The target is the archaeal A-type ATP synthase subunit F: MKVGVVGDRETAIGFRLAGLTDVYEVKNDEEAVKAINELANNENIAFIIITERIAESIKDKLKNINKVIVEIPDKHGKLERIDPVKELIRKAIGVSMK

The starting nanobody, numbered sequentially along its chain: QVQLQESGGGLVQAGESLRLSCAASGGTVSSYLMGWFRQAPGKEREFVASITTSGSSIYAMDFVKGRFTISRDNSKNTLYLQMNSLKPEDTAVYYCAARETDIISLIARQYDYWGQGTQVTVSS

Folding the sequences together gives this model.
Amino acid sequence: MKVGVVGDRETAIGFRLAGLTDVYEVKNDEEAVKAINELANNENIAFIIITERIAESIKDKLKNINKVIVEIPDKHGKLERIDPVKELIRKAIGVSMK
Amino acid sequence: QVQLQESGGGLVQAGESLRLSCAASGGTVSSYLMGWFRQAPGKEREFVASITTSGSSIYAMDFVKGRFTISRDNSKNTLYLQMNSLKPEDTAVYYCAARETDIISLIARQYDYWGQGTQVTVSS
């Protein structure tokens, strides 16, 4: 099972660098809703990560999604500084500690 | 505007269990996404677990998965956190929180209403 991400360009780059592949960079609400629906309908996606501004902008469209959606802050700070977000990333990519 | 009050904390030995309750007044928990956060001495308040209004989605951190269970009882207007197999590192003030937006958030500032917290202390 994999994890999907919907965010702005900087968020998308950060998650891709962390090893995630199902990452959507979106620039407006239409793209965000499309990305969310594609991820929600993908059986290989266990849950969806969305950044807070995008989530607020399309919150009414998120009410009908049957997958777990987890909101994280926008990437104005380093995501690795937020322990719950760091754990979420580790879960998403299944990284084993060496 | 909803008001939240936690209860059920206390001092326990490692390996024991506690059940935290969060009673709501001035509103109904069924209208909110509910969550638990905790704050250990000298640390930031951290996300523990959250449950959507319907109960259809639950997210819990891996450090508590399998040990803590979040649940809601809308007939009693109450949120619960069942904590089993407690460890000294679980020592913290536990906070109940409510969010008007029905989207799970790991970030404390996204929750609109907060209880005053209940102390859980786990001795070795």

All structures here are computed rather than measured, so read every effect on binding as a prediction.

Step 1, Q110S, leaves predicted affinity about level. The binder's Gln110, in CDR3, hydrogen bonds to target Glu52, while the shorter serine only grazes target Glu71. That hydrogen bond seems to be worth little, and the starting design remains the reference, meaning the best design so far.

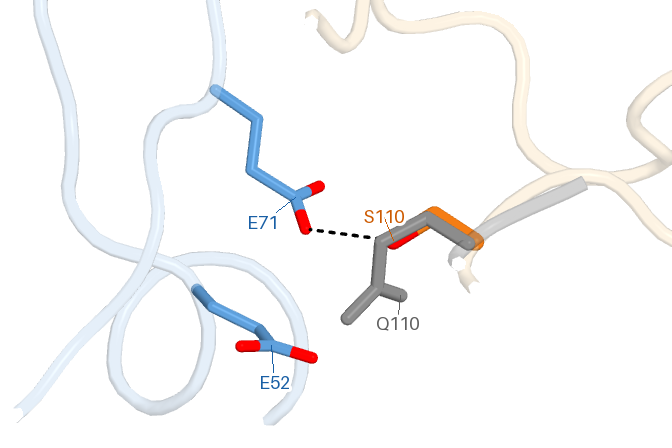
Q110S beside target Glu52 and Glu71, with the old side chain gray, the new one orange and target residues blue. In every panel, a dashed line is a polar contact in that particular model; a bond that most other predictions lack is treated as absent in the text.

In step 2, Y59E+R99Y+S105N makes the modelled interaction much weaker. In the reference, Tyr59 in CDR2 rests on target Val70 and Leu88, while in CDR3 Arg99 forms a salt bridge with target Glu71, which Ser105 brushes. The variant has no reliable pose. Putting a charge against hydrophobic residues and removing a salt bridge could both hurt, but their effects can't be separated.

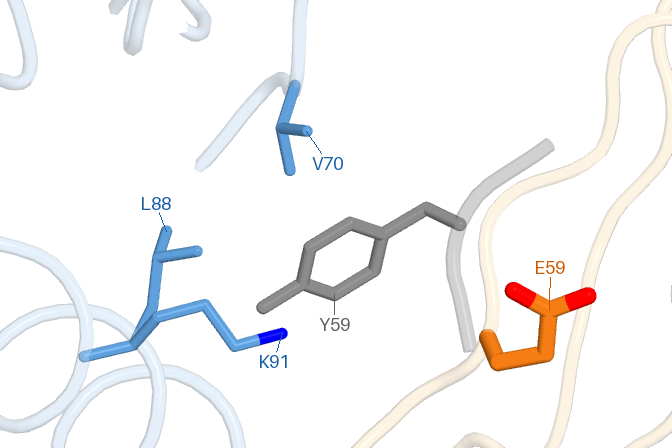
Y59E overlaid on the earlier pose, near target Val70, Leu88 and Lys91.

Step 3, R99I+I107L, also underperforms badly in silico, with no dependable placement on the target. Isoleucine cannot replace binder Arg99's charge pairing with target Glu71, and leucine changes the branching of binder Ile107, which lies against target Pro73. Either swap could be responsible.

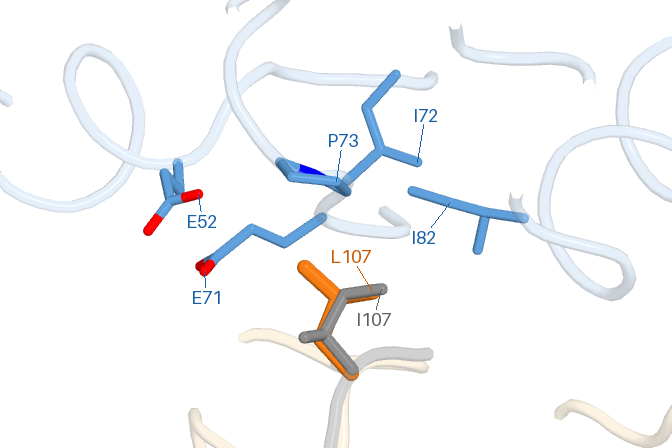
I107L overlaid on the earlier pose, beside target Glu71, Ile72 and Pro73.

With S54F+I103Y in step 4, predicted affinity rises. Binder Ser54 has no lasting contact, whereas Phe54 reaches from CDR2 to target Val68. In CDR3, Ile103 touches only target Leu62, while Tyr103 also meets target Ala55, Ile69 and Glu71. Both rings plausibly bury more hydrophobic surface, though neither is tested alone.

The pose shifts too. Binder Ile58 gains contact with target Phe47, Val70 and Val95, binder Tyr59 loses its packing against target Val70 and Leu88, and binder Met61 leaves target Pro84. Both swaps go into the new reference.

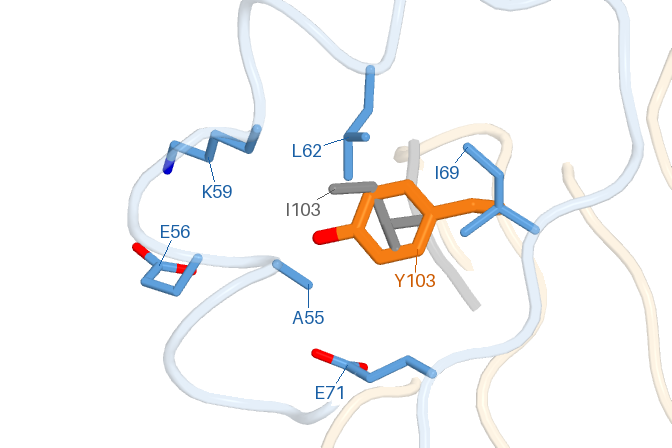
I103Y among target Ala55, Leu62, Ile69 and Glu71.

Step 5, S57D+S105N+I107M, is predicted to diminish binding sharply. Binder Ser57 is peripheral, but Ser105 now hydrogen bonds to target Glu71, and binder Ile107 nestles against target Glu52, Glu71, Ile72 and Pro73. Longer side chains may not fit these CDR3 sites, although without a trustworthy pose that remains a guess.

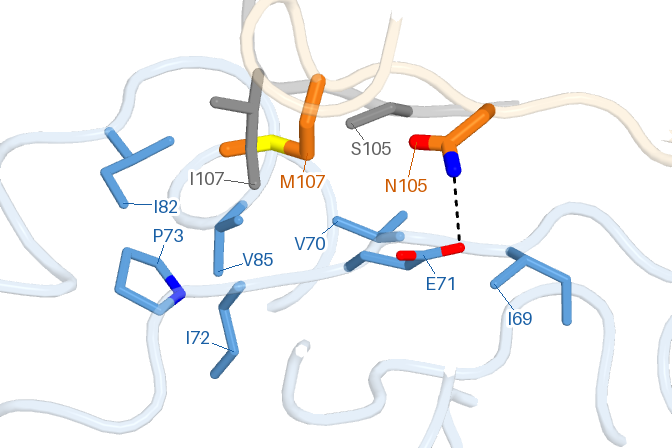
S105N+I107M near target Glu71, Ile72 and Pro73.

Step 6 is Y103R alone, and the modelled interaction gets weaker. Arginine keeps target Leu62 and Ile69 and adds a salt bridge to Glu71, but gives up Ala55. Meanwhile binder Ser105 and Ile107 lose their contacts with target Glu71, including the serine's hydrogen bond. The ring apparently suits this partly hydrophobic site better, and a new salt bridge need not pay for the contacts it disturbs.

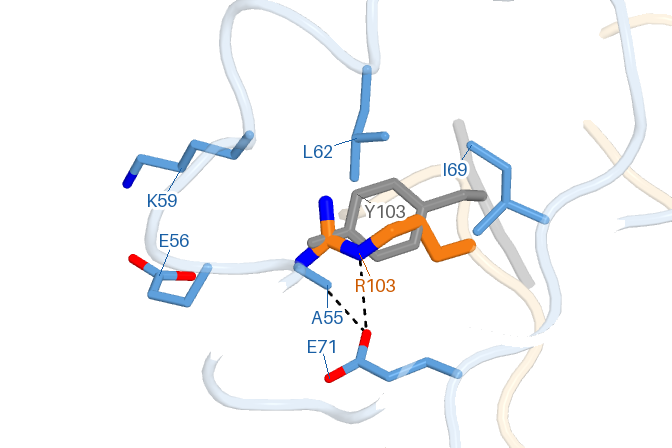
Y103R with target Ala55, Leu62, Ile69 and Glu71.

For S57P+I107V in step 7, predicted affinity falls steeply. Binder Val107 still touches target Ile72 and Pro73 but, being a carbon smaller, misses Glu52 and Glu71. Binder Pro57 loses the serine's faint contact with the target's C-terminal end. Reduced packing, a proline constraining the CDR2 backbone, or both could explain the drop.

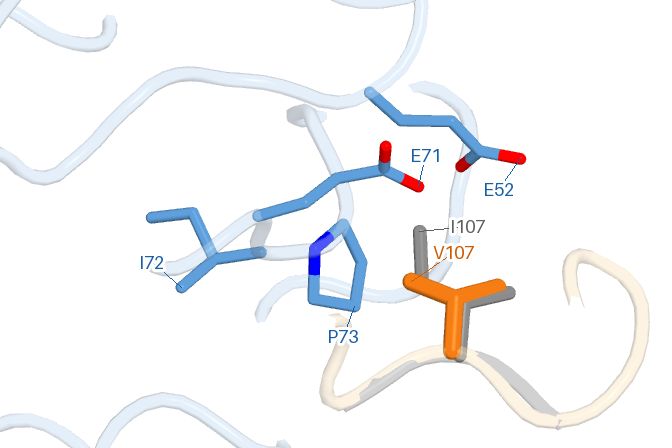
I107V near target Glu52, Glu71, Ile72 and Pro73, with the old binder overlaid on the new pose.

Step 8, Q110K, is predicted to boost binding. Where glutamine hydrogen bonds to target Glu52 and leans on Glu71, lysine lies against both and forms salt bridges with target Glu52, Glu56 and Glu71. A flexible, positive side chain looks well matched to this acidic cluster, offering something neither glutamine nor serine can. Binder Leu106 also gains contact with target Leu88, while binder Arg99 loses its bridge to Glu71. Lys110 joins the reference.

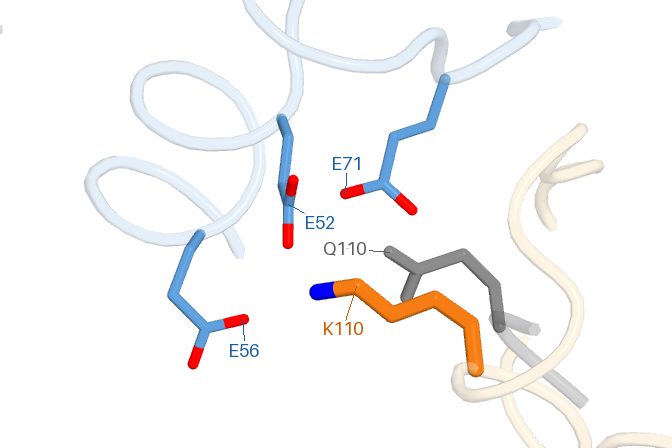
Q110K beside target Glu52, Glu56 and Glu71.

S57A, in step 9, makes no appreciable difference in silico. Binder Ser57 only skims target Ile93 and Gly94, and alanine has no steady partner, so the hydroxyl appears dispensable. A salt bridge appears between binder Asp62 and target Arg90 without any net benefit, and the reference keeps its serine.

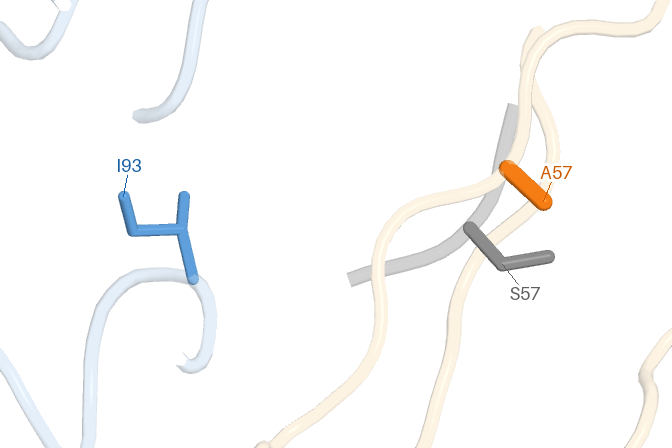
S57A near target Ile93.

Step 10 makes the swap K110A, and the modelled interaction gets far weaker. Alanine hardly reaches target Glu71, and the lysine's bridges to the acidic cluster are gone. Binder Arg99 regains its bridge to Glu71, which evidently doesn't compensate. This single swap supports the idea that reach and positive charge matter at position 110.

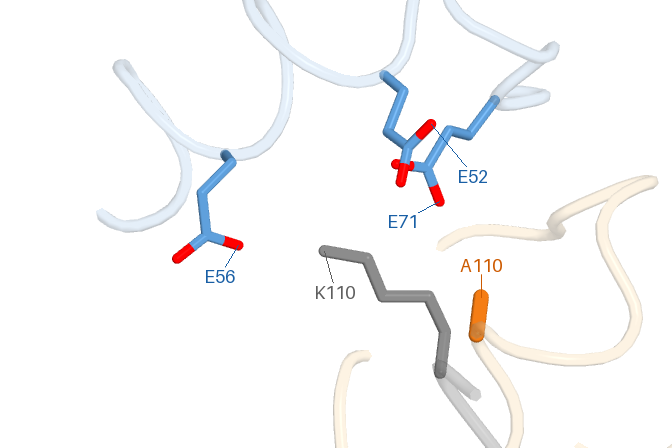
K110A with target Glu52, Glu56 and Glu71.

In step 11, T52I+Y59S+D102P outperforms the reference in silico. Binder Thr52 and Asp102 have no stable contacts, whereas Ile52 grazes target Val68 and Pro102 sits against target Lys63. At binder position 59, tyrosine's glancing contacts with target Leu88, Lys91 and Ile93 give way to serine's light touch on Val68.

The pose moves again. Binder Phe54 adds target Asn66, and binder Ile58 leaves target Phe47, Val68 and Val70. Framework Glu46 meets target Pro84, though it also nears the like-charged target Asp83. Proline may stiffen CDR3 in a useful shape, but the contacts don't single out a cause. All three swaps are carried forward.

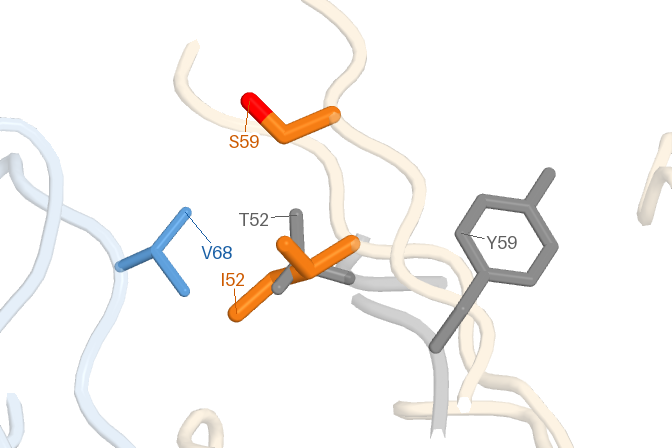
T52I+Y59S near target Val68, with the old binder overlaid on the new pose.

Step 12, R99Y+P102Y+I107L, sends predicted affinity down a long way. Binder Arg99 bridges to target Glu71 again in the current reference, and Tyr99 finds no steady partner. Binder Tyr102 touches target Leu62 and Lys63 and hydrogen bonds to the backbone of target Lys59, while Leu107 keeps the isoleucine's partners.

As the pose shifts, binder Phe63, Thr101 and Tyr103 lose target Lys91, Lys59 and Ala55, respectively. The missing salt bridge and a less constrained loop are both reasonable suspects, and leucine could fit less well despite having the same neighbours.

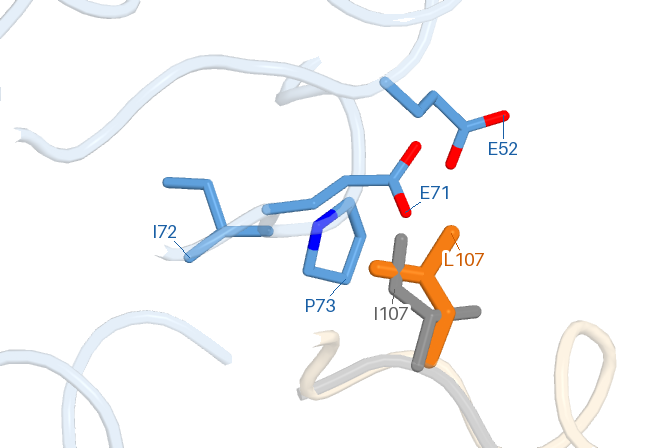
I107L among target Glu52, Glu71, Ile72 and Pro73.

P102Y+S105F, in step 13, underperforms by a wide margin in silico. It replaces the proline resting on target Lys63 and removes the serine hydroxyl that bonds to target Glu71. A phenyl ring may be too bulky for binder position 105, but there is no credible pose in which to check.

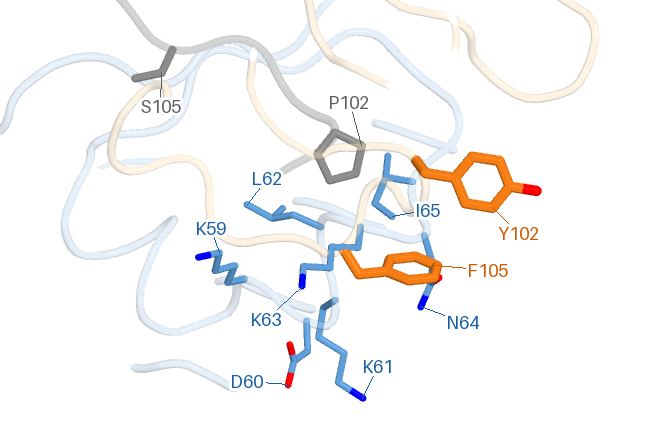
P102Y+S105F overlaid on the earlier pose, with target Lys59, Leu62 and Lys63.

Step 14, I104A+S105T+L106R, is predicted to diminish binding greatly. In the reference, binder Ile104 makes backbone hydrogen bonds with target Ile69 and Glu71, and binder Leu106 does so with Glu71, much as neighbouring strands pair in a sheet. Both side chains cover target Val70, and the leucine also meets target Ile72, Pro84, Val85 and Leu88. The variant has no settled pose. Trimming one hydrophobic side chain and charging the other probably undermines this core, and the added methyl at position 105 may contribute.

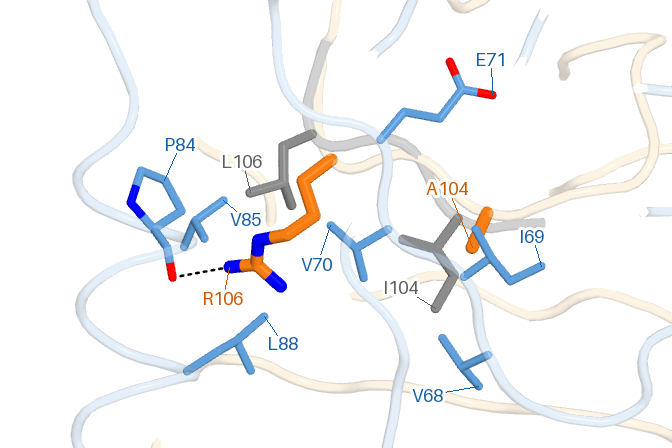
I104A+L106R near target Ile69, Val70, Glu71, Val85 and Leu88.

With F54L+L106Y+R109L in step 15, the modelled interaction becomes much weaker and no convincing pose emerges. The binder gives up the ring lying on target Asn66, Lys67 and Val68, puts a larger, more polar group in Leu106's hydrophobic site, and loses the arginine that bridges to target Glu52. Any of these could be costly.

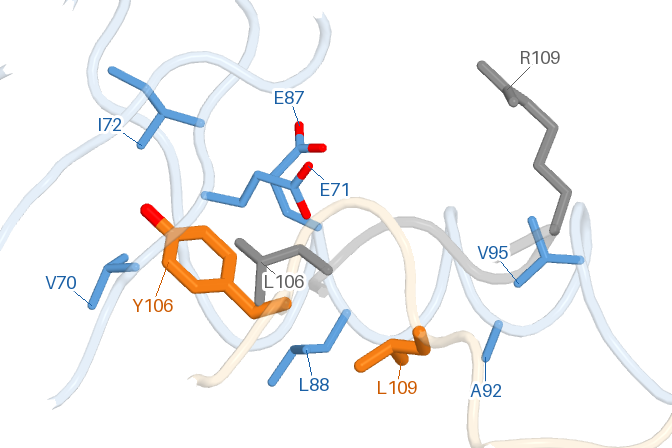
L106Y+R109L with target Val70, Glu71, Ile72 and Leu88.

Step 16 is R99N, and predicted affinity falls. Short, neutral asparagine makes no lasting contact in place of the salt bridge to target Glu71. Binder Thr101 and Tyr103 also lose target Lys59 and Ala55, respectively, suggesting that Arg99 helps position the loop as well as supplying charge. That fits the losses in the mixed variants carrying tyrosine or isoleucine here.

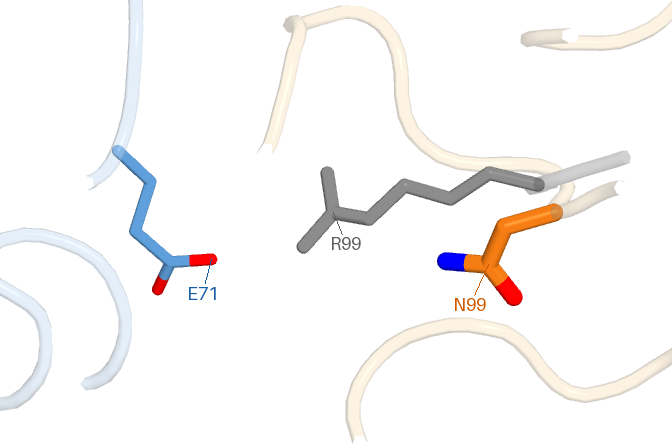
R99N beside target Glu71.

In step 17, R109Q+K110P underperforms severely in silico. It removes the neighbouring positive charges that face target Glu52, Glu56 and Glu71, and proline may also distort the binder's backbone. The variant can't be placed with confidence, but the result agrees with K110A.

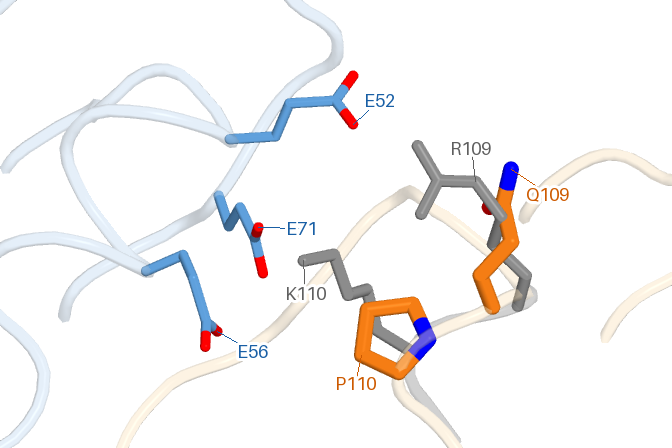
R109Q+K110P with target Glu52, Glu56 and Glu71.

The best design overall comes from step 11 and carries T52I+S54F+Y59S+D102P+I103Y+Q110K. Its interface is modelled with confidence, and it far outperforms the start in silico.

Its sequence: QVQLQESGGGLVQAGESLRLSCAASGGTVSSYLMGWFRQAPGKEREFVASIITFGSSISAMDFVKGRFTISRDNSKNTLYLQMNSLKPEDTAVYYCAARETPYISLIARKYDYWGQGTQVTVSS

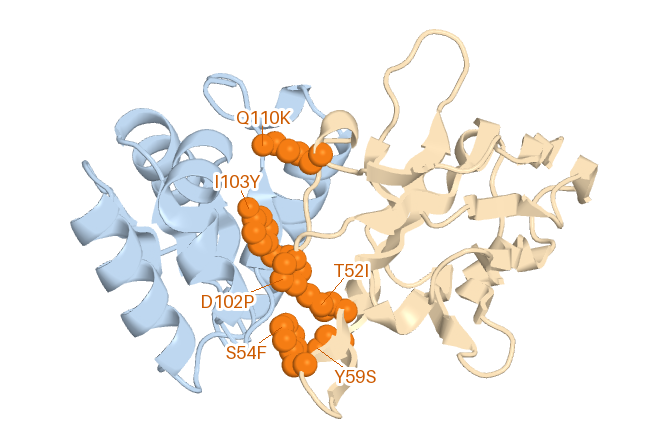
The whole final complex, with the target pale blue, the binder pale orange and side chains that differ from the start as orange spheres.

The predictions favor a binder whose CDR3 pairs backbone to backbone with the target strand at Ile69 and Glu71 and covers the hydrophobic surface beside it. Binder Ile104, Leu106 and Ile107 supply aliphatic packing, with a small hydrogen-bonding Ser105 among them. These positions change only in combinations, so their individual importance is inferred.

Single swaps give firmer support for positive charge facing target Glu52, Glu56 and Glu71, from binder Lys110 and Arg99, with Arg109 probably helping. They also favor tyrosine over arginine at binder position 103, against target Ala55, Leu62 and Ile69. Binder Phe54 near target Val68 and binder Pro102 near target Lys63 belong to favorable combinations, while binder position 57 accepts serine or alanine.

The predictions argue against stripping the basic residues from CDR3, crowding or charging its 104 to 107 stretch, and trading the Tyr103 ring for an extra salt bridge. Even conservative replacements of Ile107 deserve caution, since every combination containing one has much lower predicted affinity.